# Side-chain substitutions in a minibinder against a bacterial HTH arsR-type domain-containing protein

Target sequence: MANIRNDVEFFAAQFKALSNPHRLAMFHRLASCCPPGTSCNTEDAVRYSVGQLGADVDISASTLSHHLKELHRAGLVQMARKGQQVECWVAPQTLEQLAAFFSDLPAQPKMQGGNP

Starting binder: NNFNFSEDAEDIMEGMIAAAAILSILRTKMKPKDFLKSKEFKKAKKLAKKEFKKFIKELKKKR

Folding the sequences together gives this model.
Amino acid sequence: MANIRNDVEFFAAQFKALSNPHRLAMFHRLASCCPPGTSCNTEDAVRYSVGQLGADVDISASTLSHHLKELHRAGLVQMARKGQQVECWVAPQTLEQLAAFFSDLPAQPKMQGGNP
Amino acid sequence: NNFNFSEDAEDIMEGMIAAAAILSILRTKMKPKDFLKSKEFKKAKKLAKKEFKKFIKELKKKR
């Protein structure tokens, strides 16, 4: 009886996290290494140190840390300690789940700009 | 009331538009600035708004 609510609440948290312009820019930058429909090496191309991400999206360190925690809590980015650094990335499964959300909703065509 | 979905509804809708836009940007390899003025963005926004209405309807299905 409550399982539908859990799926809906999972995606609602992700969409809410992406509504902030800083988090949107951060997620876009991290996801650009492994866009949907392409093959990429997640071990080299997608892992950023937190400092490098901040420089790439022009966000102060304190703002970056807050927003990165929000993205991680929502399941949009993964984080792992590597030595004295924290690395962050977007897992391919995250992008697949978001794409499937728009494709699997009942009674709607595919979201993408191809022909029906 | 449910989980204050009315308070979060605008954020959820904006987030759905954002997610659809990111997926489209990644597929077209367009700069975000150029994408926001494109026909592709207008299509993504329209789709996200349609899906948002259905999504909110599902969230509101409770006793």

All structures and effects on binding were computed predictions, not measurements.

## 1. Positions 16 and 62

The first candidate changed M to L at position 16 and K to Y at position 62, and was predicted to associate far less readily than the starting binder, which remained the working design. M16 had rested against target F15 and F101, and K62 beside target R5. No reliable complex emerged, so contacts could not explain the loss.

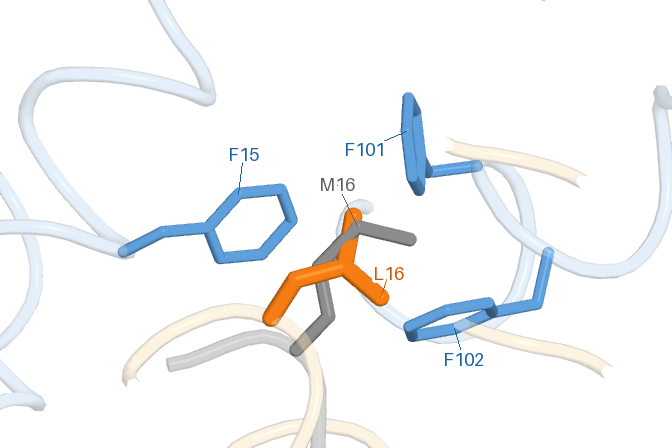
M to L at position 16, with the old side chain gray, the new one orange, and target F15, F101 and F102 blue. Throughout, dashed lines are the polar contacts of just the one model drawn; the text counts only contacts that most of the models share.

## 2. Positions 26, 50 and 62

The candidate with L to R at position 26, K to R at position 50 and K to L at position 62 looked like a better binder in the prediction, and became the working design. R26 traded some packing for hydrogen bonds to the target backbone at A31 and C34, and R50 gained a salt bridge to target D104. L62 lay against target R5, V8 and E9, removing a positive charge beside R5. Any of the three could have helped.

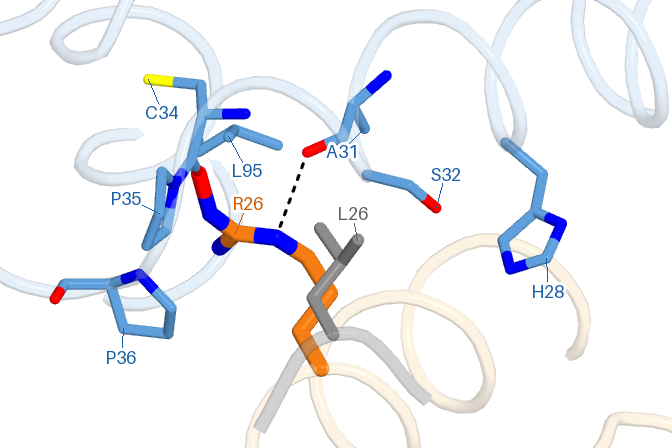
L to R at position 26, with target A31, C34 and P36.

## 3. Positions 51, 55 and 62

With E to N at position 51, F to R at position 55 and L to Q at position 62, modelled binding was far looser. F55 had covered target V8, F11, A12, F15 and F101, a nonpolar patch presumably unsuited to arginine. The binder shifted, R55 met target L105 instead, and positions 51 and 62 lost steady contact.

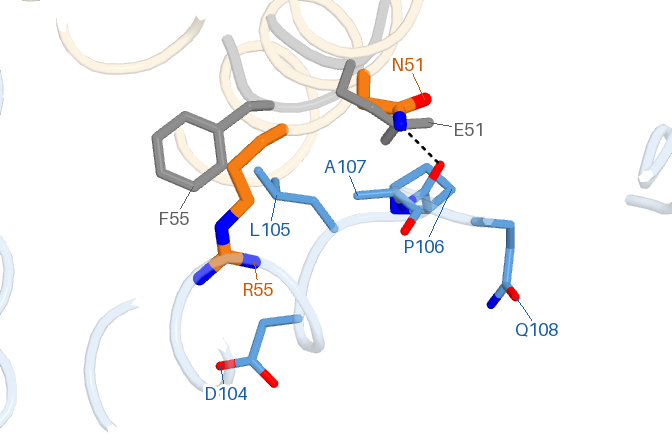
F to R at position 55 and E to N at position 51 near target D104 and L105, with the old binder overlaid on the new pose.

## 4. Positions 19 and 59

Substituting A to E at position 19 and L to R at position 59 sent predicted affinity sharply down. A19 had touched target F15 and F102, and L59 target V8. Burying charges there was probably costly, although no dependable structure was available to check.

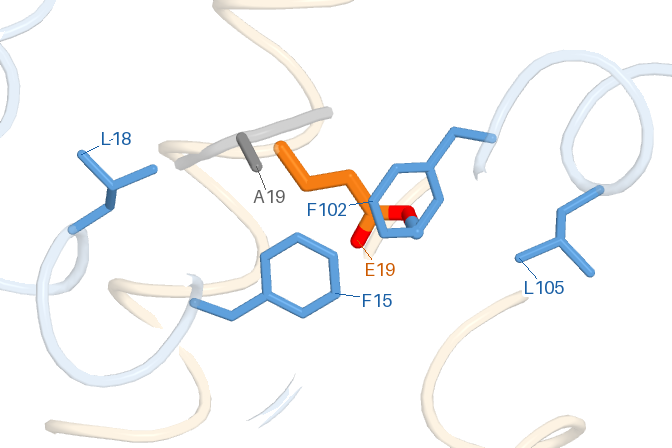
A to E at position 19, with target F15, L18 and F102.

## 5. Positions 20 and 47

Swapped into the working design, A to V at position 20 and L to M at position 47 impaired predicted binding. V20 still touched target F102, whereas M47 lost that ring and kept only target D104. Either crowding by valine or the lost packing could have mattered.

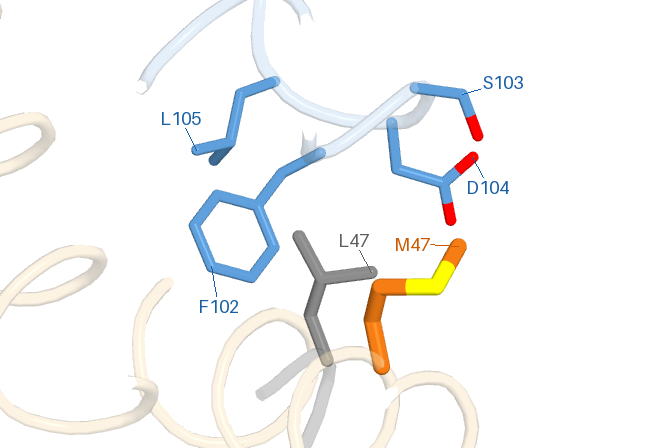
L to M at position 47, with target F102 and D104.

## 6. Positions 5 and 51

Following F to L at position 5 and E to K at position 51, the binder was predicted to bind more strongly, and both substitutions were kept. Position 5 had no lasting target contact before or after. K51 stayed against target F102, hydrogen-bonded to the backbone of target S103 and removed a negative charge beside target D104. It was the likelier contributor, though never tested alone.

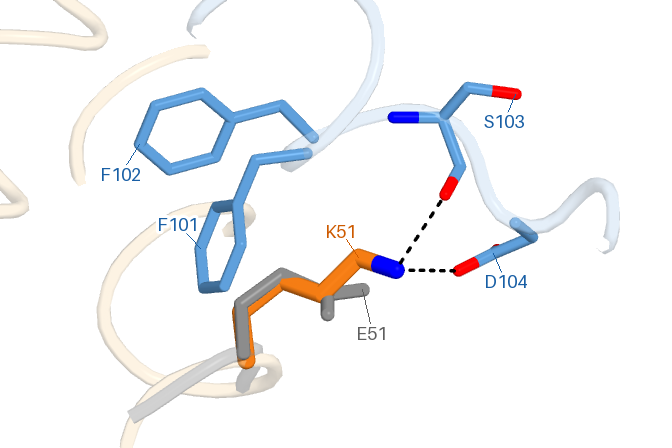
E to K at position 51, with target F102, S103 and D104.

## 7. Positions 16, 47 and 55

The candidate carrying M to A at position 16, L to V at position 47 and F to L at position 55 was expected to associate far less readily. The binder moved, A16 retained only F15 of the three target phenylalanines that methionine had reached, and V47 and L55 disengaged. The smaller side chains probably left the hydrophobic interface underfilled.

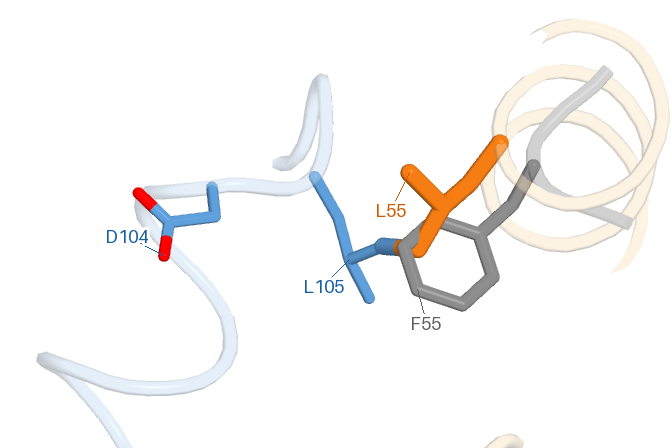
F to L at position 55 near target D104 and L105, with the old binder overlaid on the new pose.

## 8. Positions 26 and 50

The candidate with R to H at position 26 and R to E at position 50 looked like a worse binder when modelled. H26 kept the hydrogen bond to target A31 but lost the one to C34. Position 50 made no steady contact in either structure, although glutamate may have been unfavorable near target D104.

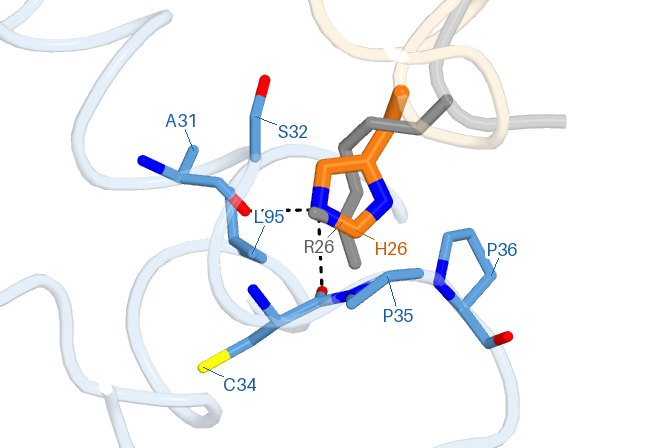
R to H at position 26, with target A31, C34 and L95.

## 9. Positions 8 and 58

With D to E at position 8 and E to Q at position 58, computed binding was tighter, and this became the working design. The longer E8 preserved the salt bridge to target K16 and added packing against it. Q58 settled onto target V8, which glutamate had only grazed. Elsewhere, binder R63 paired with target E9, while binder F55 lost target F15.

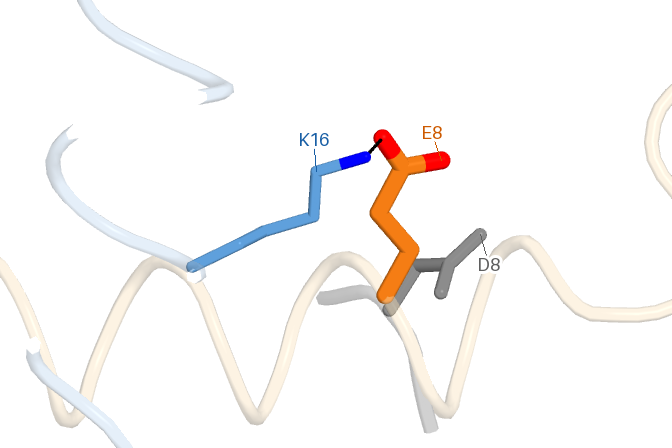
D to E at position 8, with target K16.

## 10. Positions 14, 46 and 58

Substituting E to K at position 14, K to R at position 46 and Q to E at position 58 left predicted affinity about level, and the working design stood. K14 gained contact with target S19, position 46 stayed unengaged, and E58 drew back from target V8. These effects were either small or offsetting.

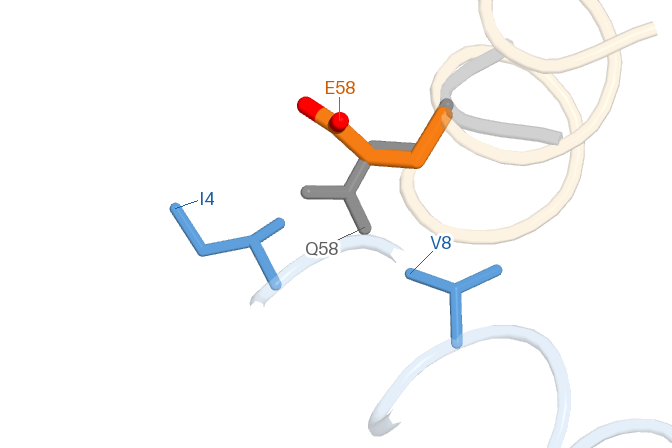
Q to E at position 58, with target I4 and V8.

## 11. Positions 47 and 58

Introduced together, L to V at position 47 and Q to E at position 58 hardly altered predicted binding and were not kept. Their contacts with target F102 and V8, respectively, nearly vanished, suggesting that neither was essential. By inference, candidate 7 had suffered mainly at position 16 or 55.

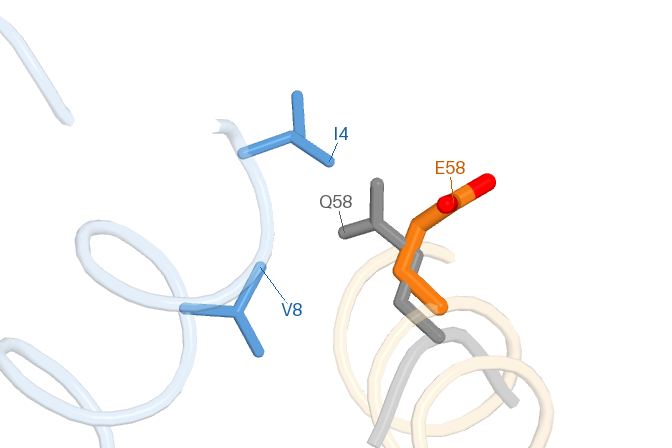
Q to E at position 58, beside target I4 and V8.

## 12. Positions 16 and 62

Following M to Y at position 16 and L to V at position 62, modelled binding was far weaker. Y16 reached the same three target phenylalanines, but binder L47 and K51 lost target F102, perhaps because the rigid ring disturbed nearby packing. V62 gave up target I4 and V8, along with a backbone hydrogen bond to target R5.

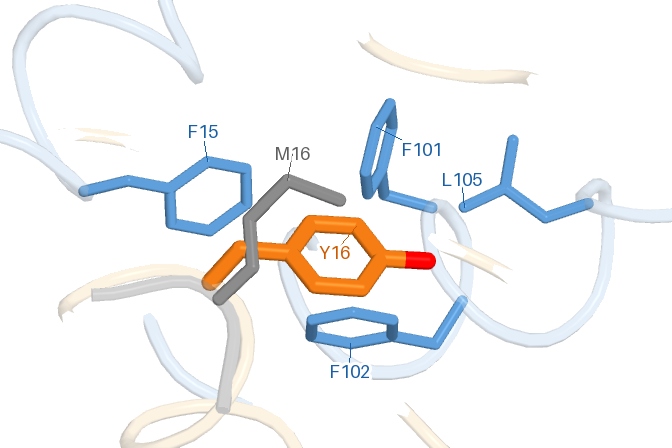
M to Y at position 16, with target F15, F101 and F102.

## 13. Positions 14, 26 and 48

The candidate with E to H at position 14, R to W at position 26 and A to P at position 48 was predicted to be a far worse binder. Position 14 still only brushed target S19. W26 exchanged both hydrogen bonds for packing against target L95, and binder M16 and K51 lost target F102. Proline may also have distorted the binder's third helix.

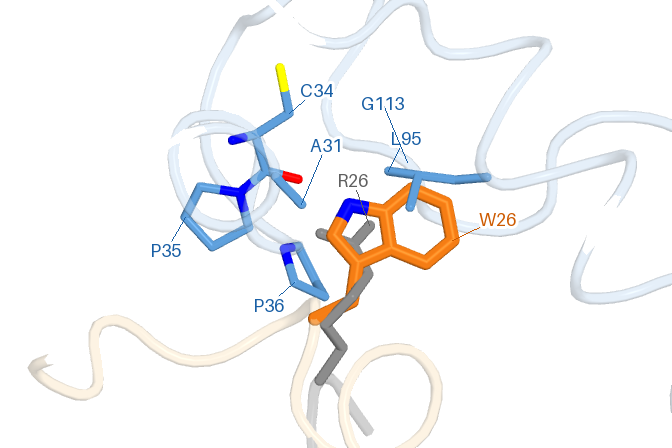
R to W at position 26, with target A31, C34 and L95.

## 14. Positions 14 and 48

With E to D at position 14 and A to F at position 48, the binder was expected to bind far less tightly. D14 gained contact with target S19, and F48 with target F102. However, binder L47 lost that ring, and binder E8 lost its salt bridge to target K16. The added bulk may have unsettled the fit.

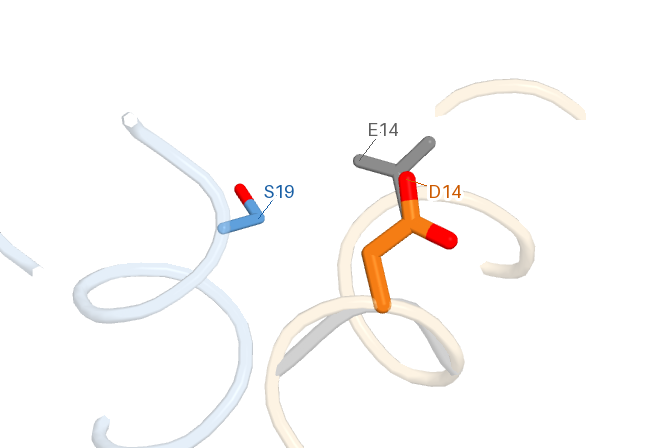
E to D at position 14, with target S19.

## 15. Positions 15 and 47

Substituting G to T at position 15 and L to M at position 47 lowered predicted affinity greatly, and the binder could not be placed reliably. G15 had skimmed target F15, L18 and S19, possibly leaving no room for a branched side chain. M47 had also been part of candidate 5, so threonine could not take all the blame.

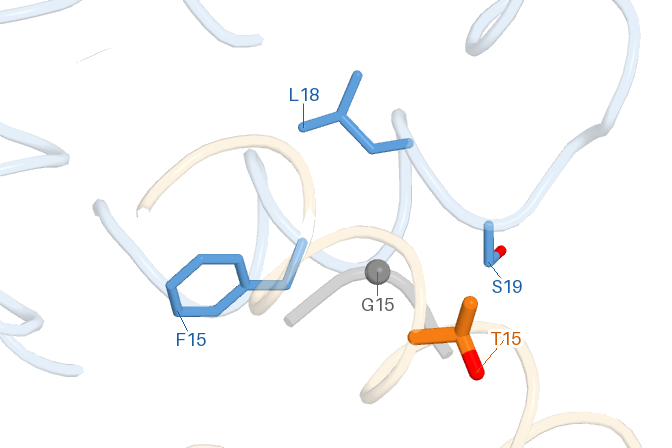
G to T at position 15, overlaid on the earlier pose, with target F15, L18 and S19.

## 16. Positions 16, 18 and 50

Placed in the working design, M to I at position 16, A to Y at position 18 and R to D at position 50 severely impaired computed binding. I16 kept methionine's partners, and Y18 touched target S19 as well as L24, so those contacts did not explain the drop. D50 forfeited the salt bridge to target D104, present again in this working design, and may have repelled that residue.

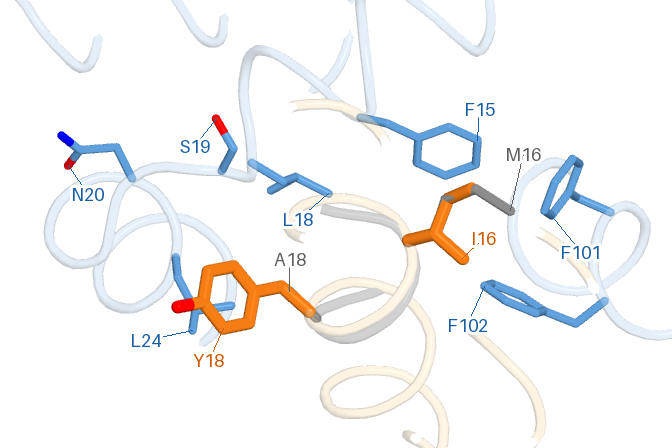
M to I at position 16 and A to Y at position 18, with target F15, S19, L24, F101 and F102.

## 17. Positions 8 and 26

Following E to G at position 8 and R to K at position 26, predicted binding was much weaker. G8 could not pair with target K16, and binder R63 lost its salt bridge to target E9. K26 bonded to target A31 alone, suggesting that bridging to target C34 depended on arginine's forked end rather than simply its charge.

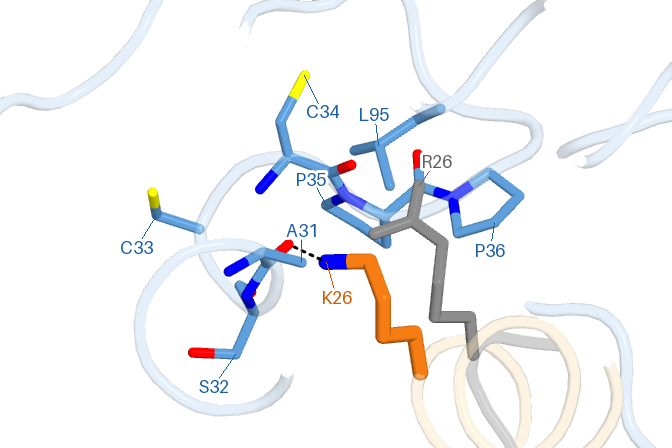
R to K at position 26, with target A31 and C34.

## The resulting design

Candidate 9 was the best overall and was predicted to bind far better than the starting binder. It carried the substitutions from candidates 2, 6 and 9, giving L5, E8, R26, R50, K51, Q58 and L62.

Final sequence: NNFNLSEEAEDIMEGMIAAAAILSIRRTKMKPKDFLKSKEFKKAKKLAKRKFKKFIKQLKKLR

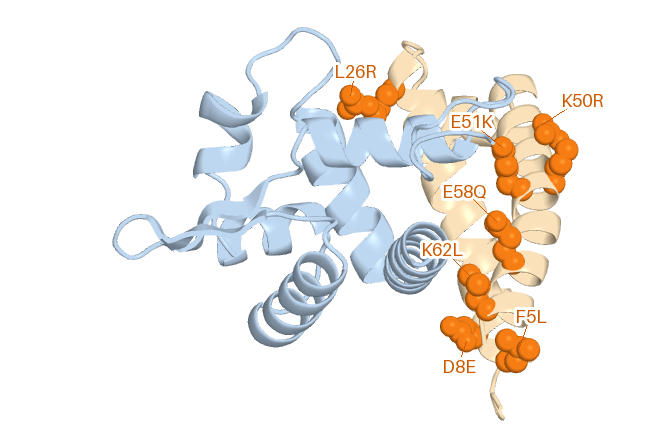
The final complex, with the target pale blue, the binder pale orange and the substituted side chains as orange spheres.

## What the target wanted from a binder

The predictions favored a closely fitted nonpolar center. Binder I12, M16, A19, A20 and L23 covered the target surface around F15, F101 and F102, while binder A18 and I22 met target L24. Binder F55, L59 and L62 gathered around target V8. Flexible methionine at 16, an aromatic ring at 55 and leucine at 62 appeared preferable, whereas valine at 47 and glutamate at 58 were tolerated.

Around that center, the predictions favored glutamate at 8 for target K16, arginine at 26 for the target backbone at A31 and C34, and positive side chains at 50 and 51 near target D104. They disfavored charges at 19, 55 and 59, added bulk at 15, 18, 20 and 48, acids at 50, and proline in the third helix. Because every candidate combined substitutions, each preference remained an inference.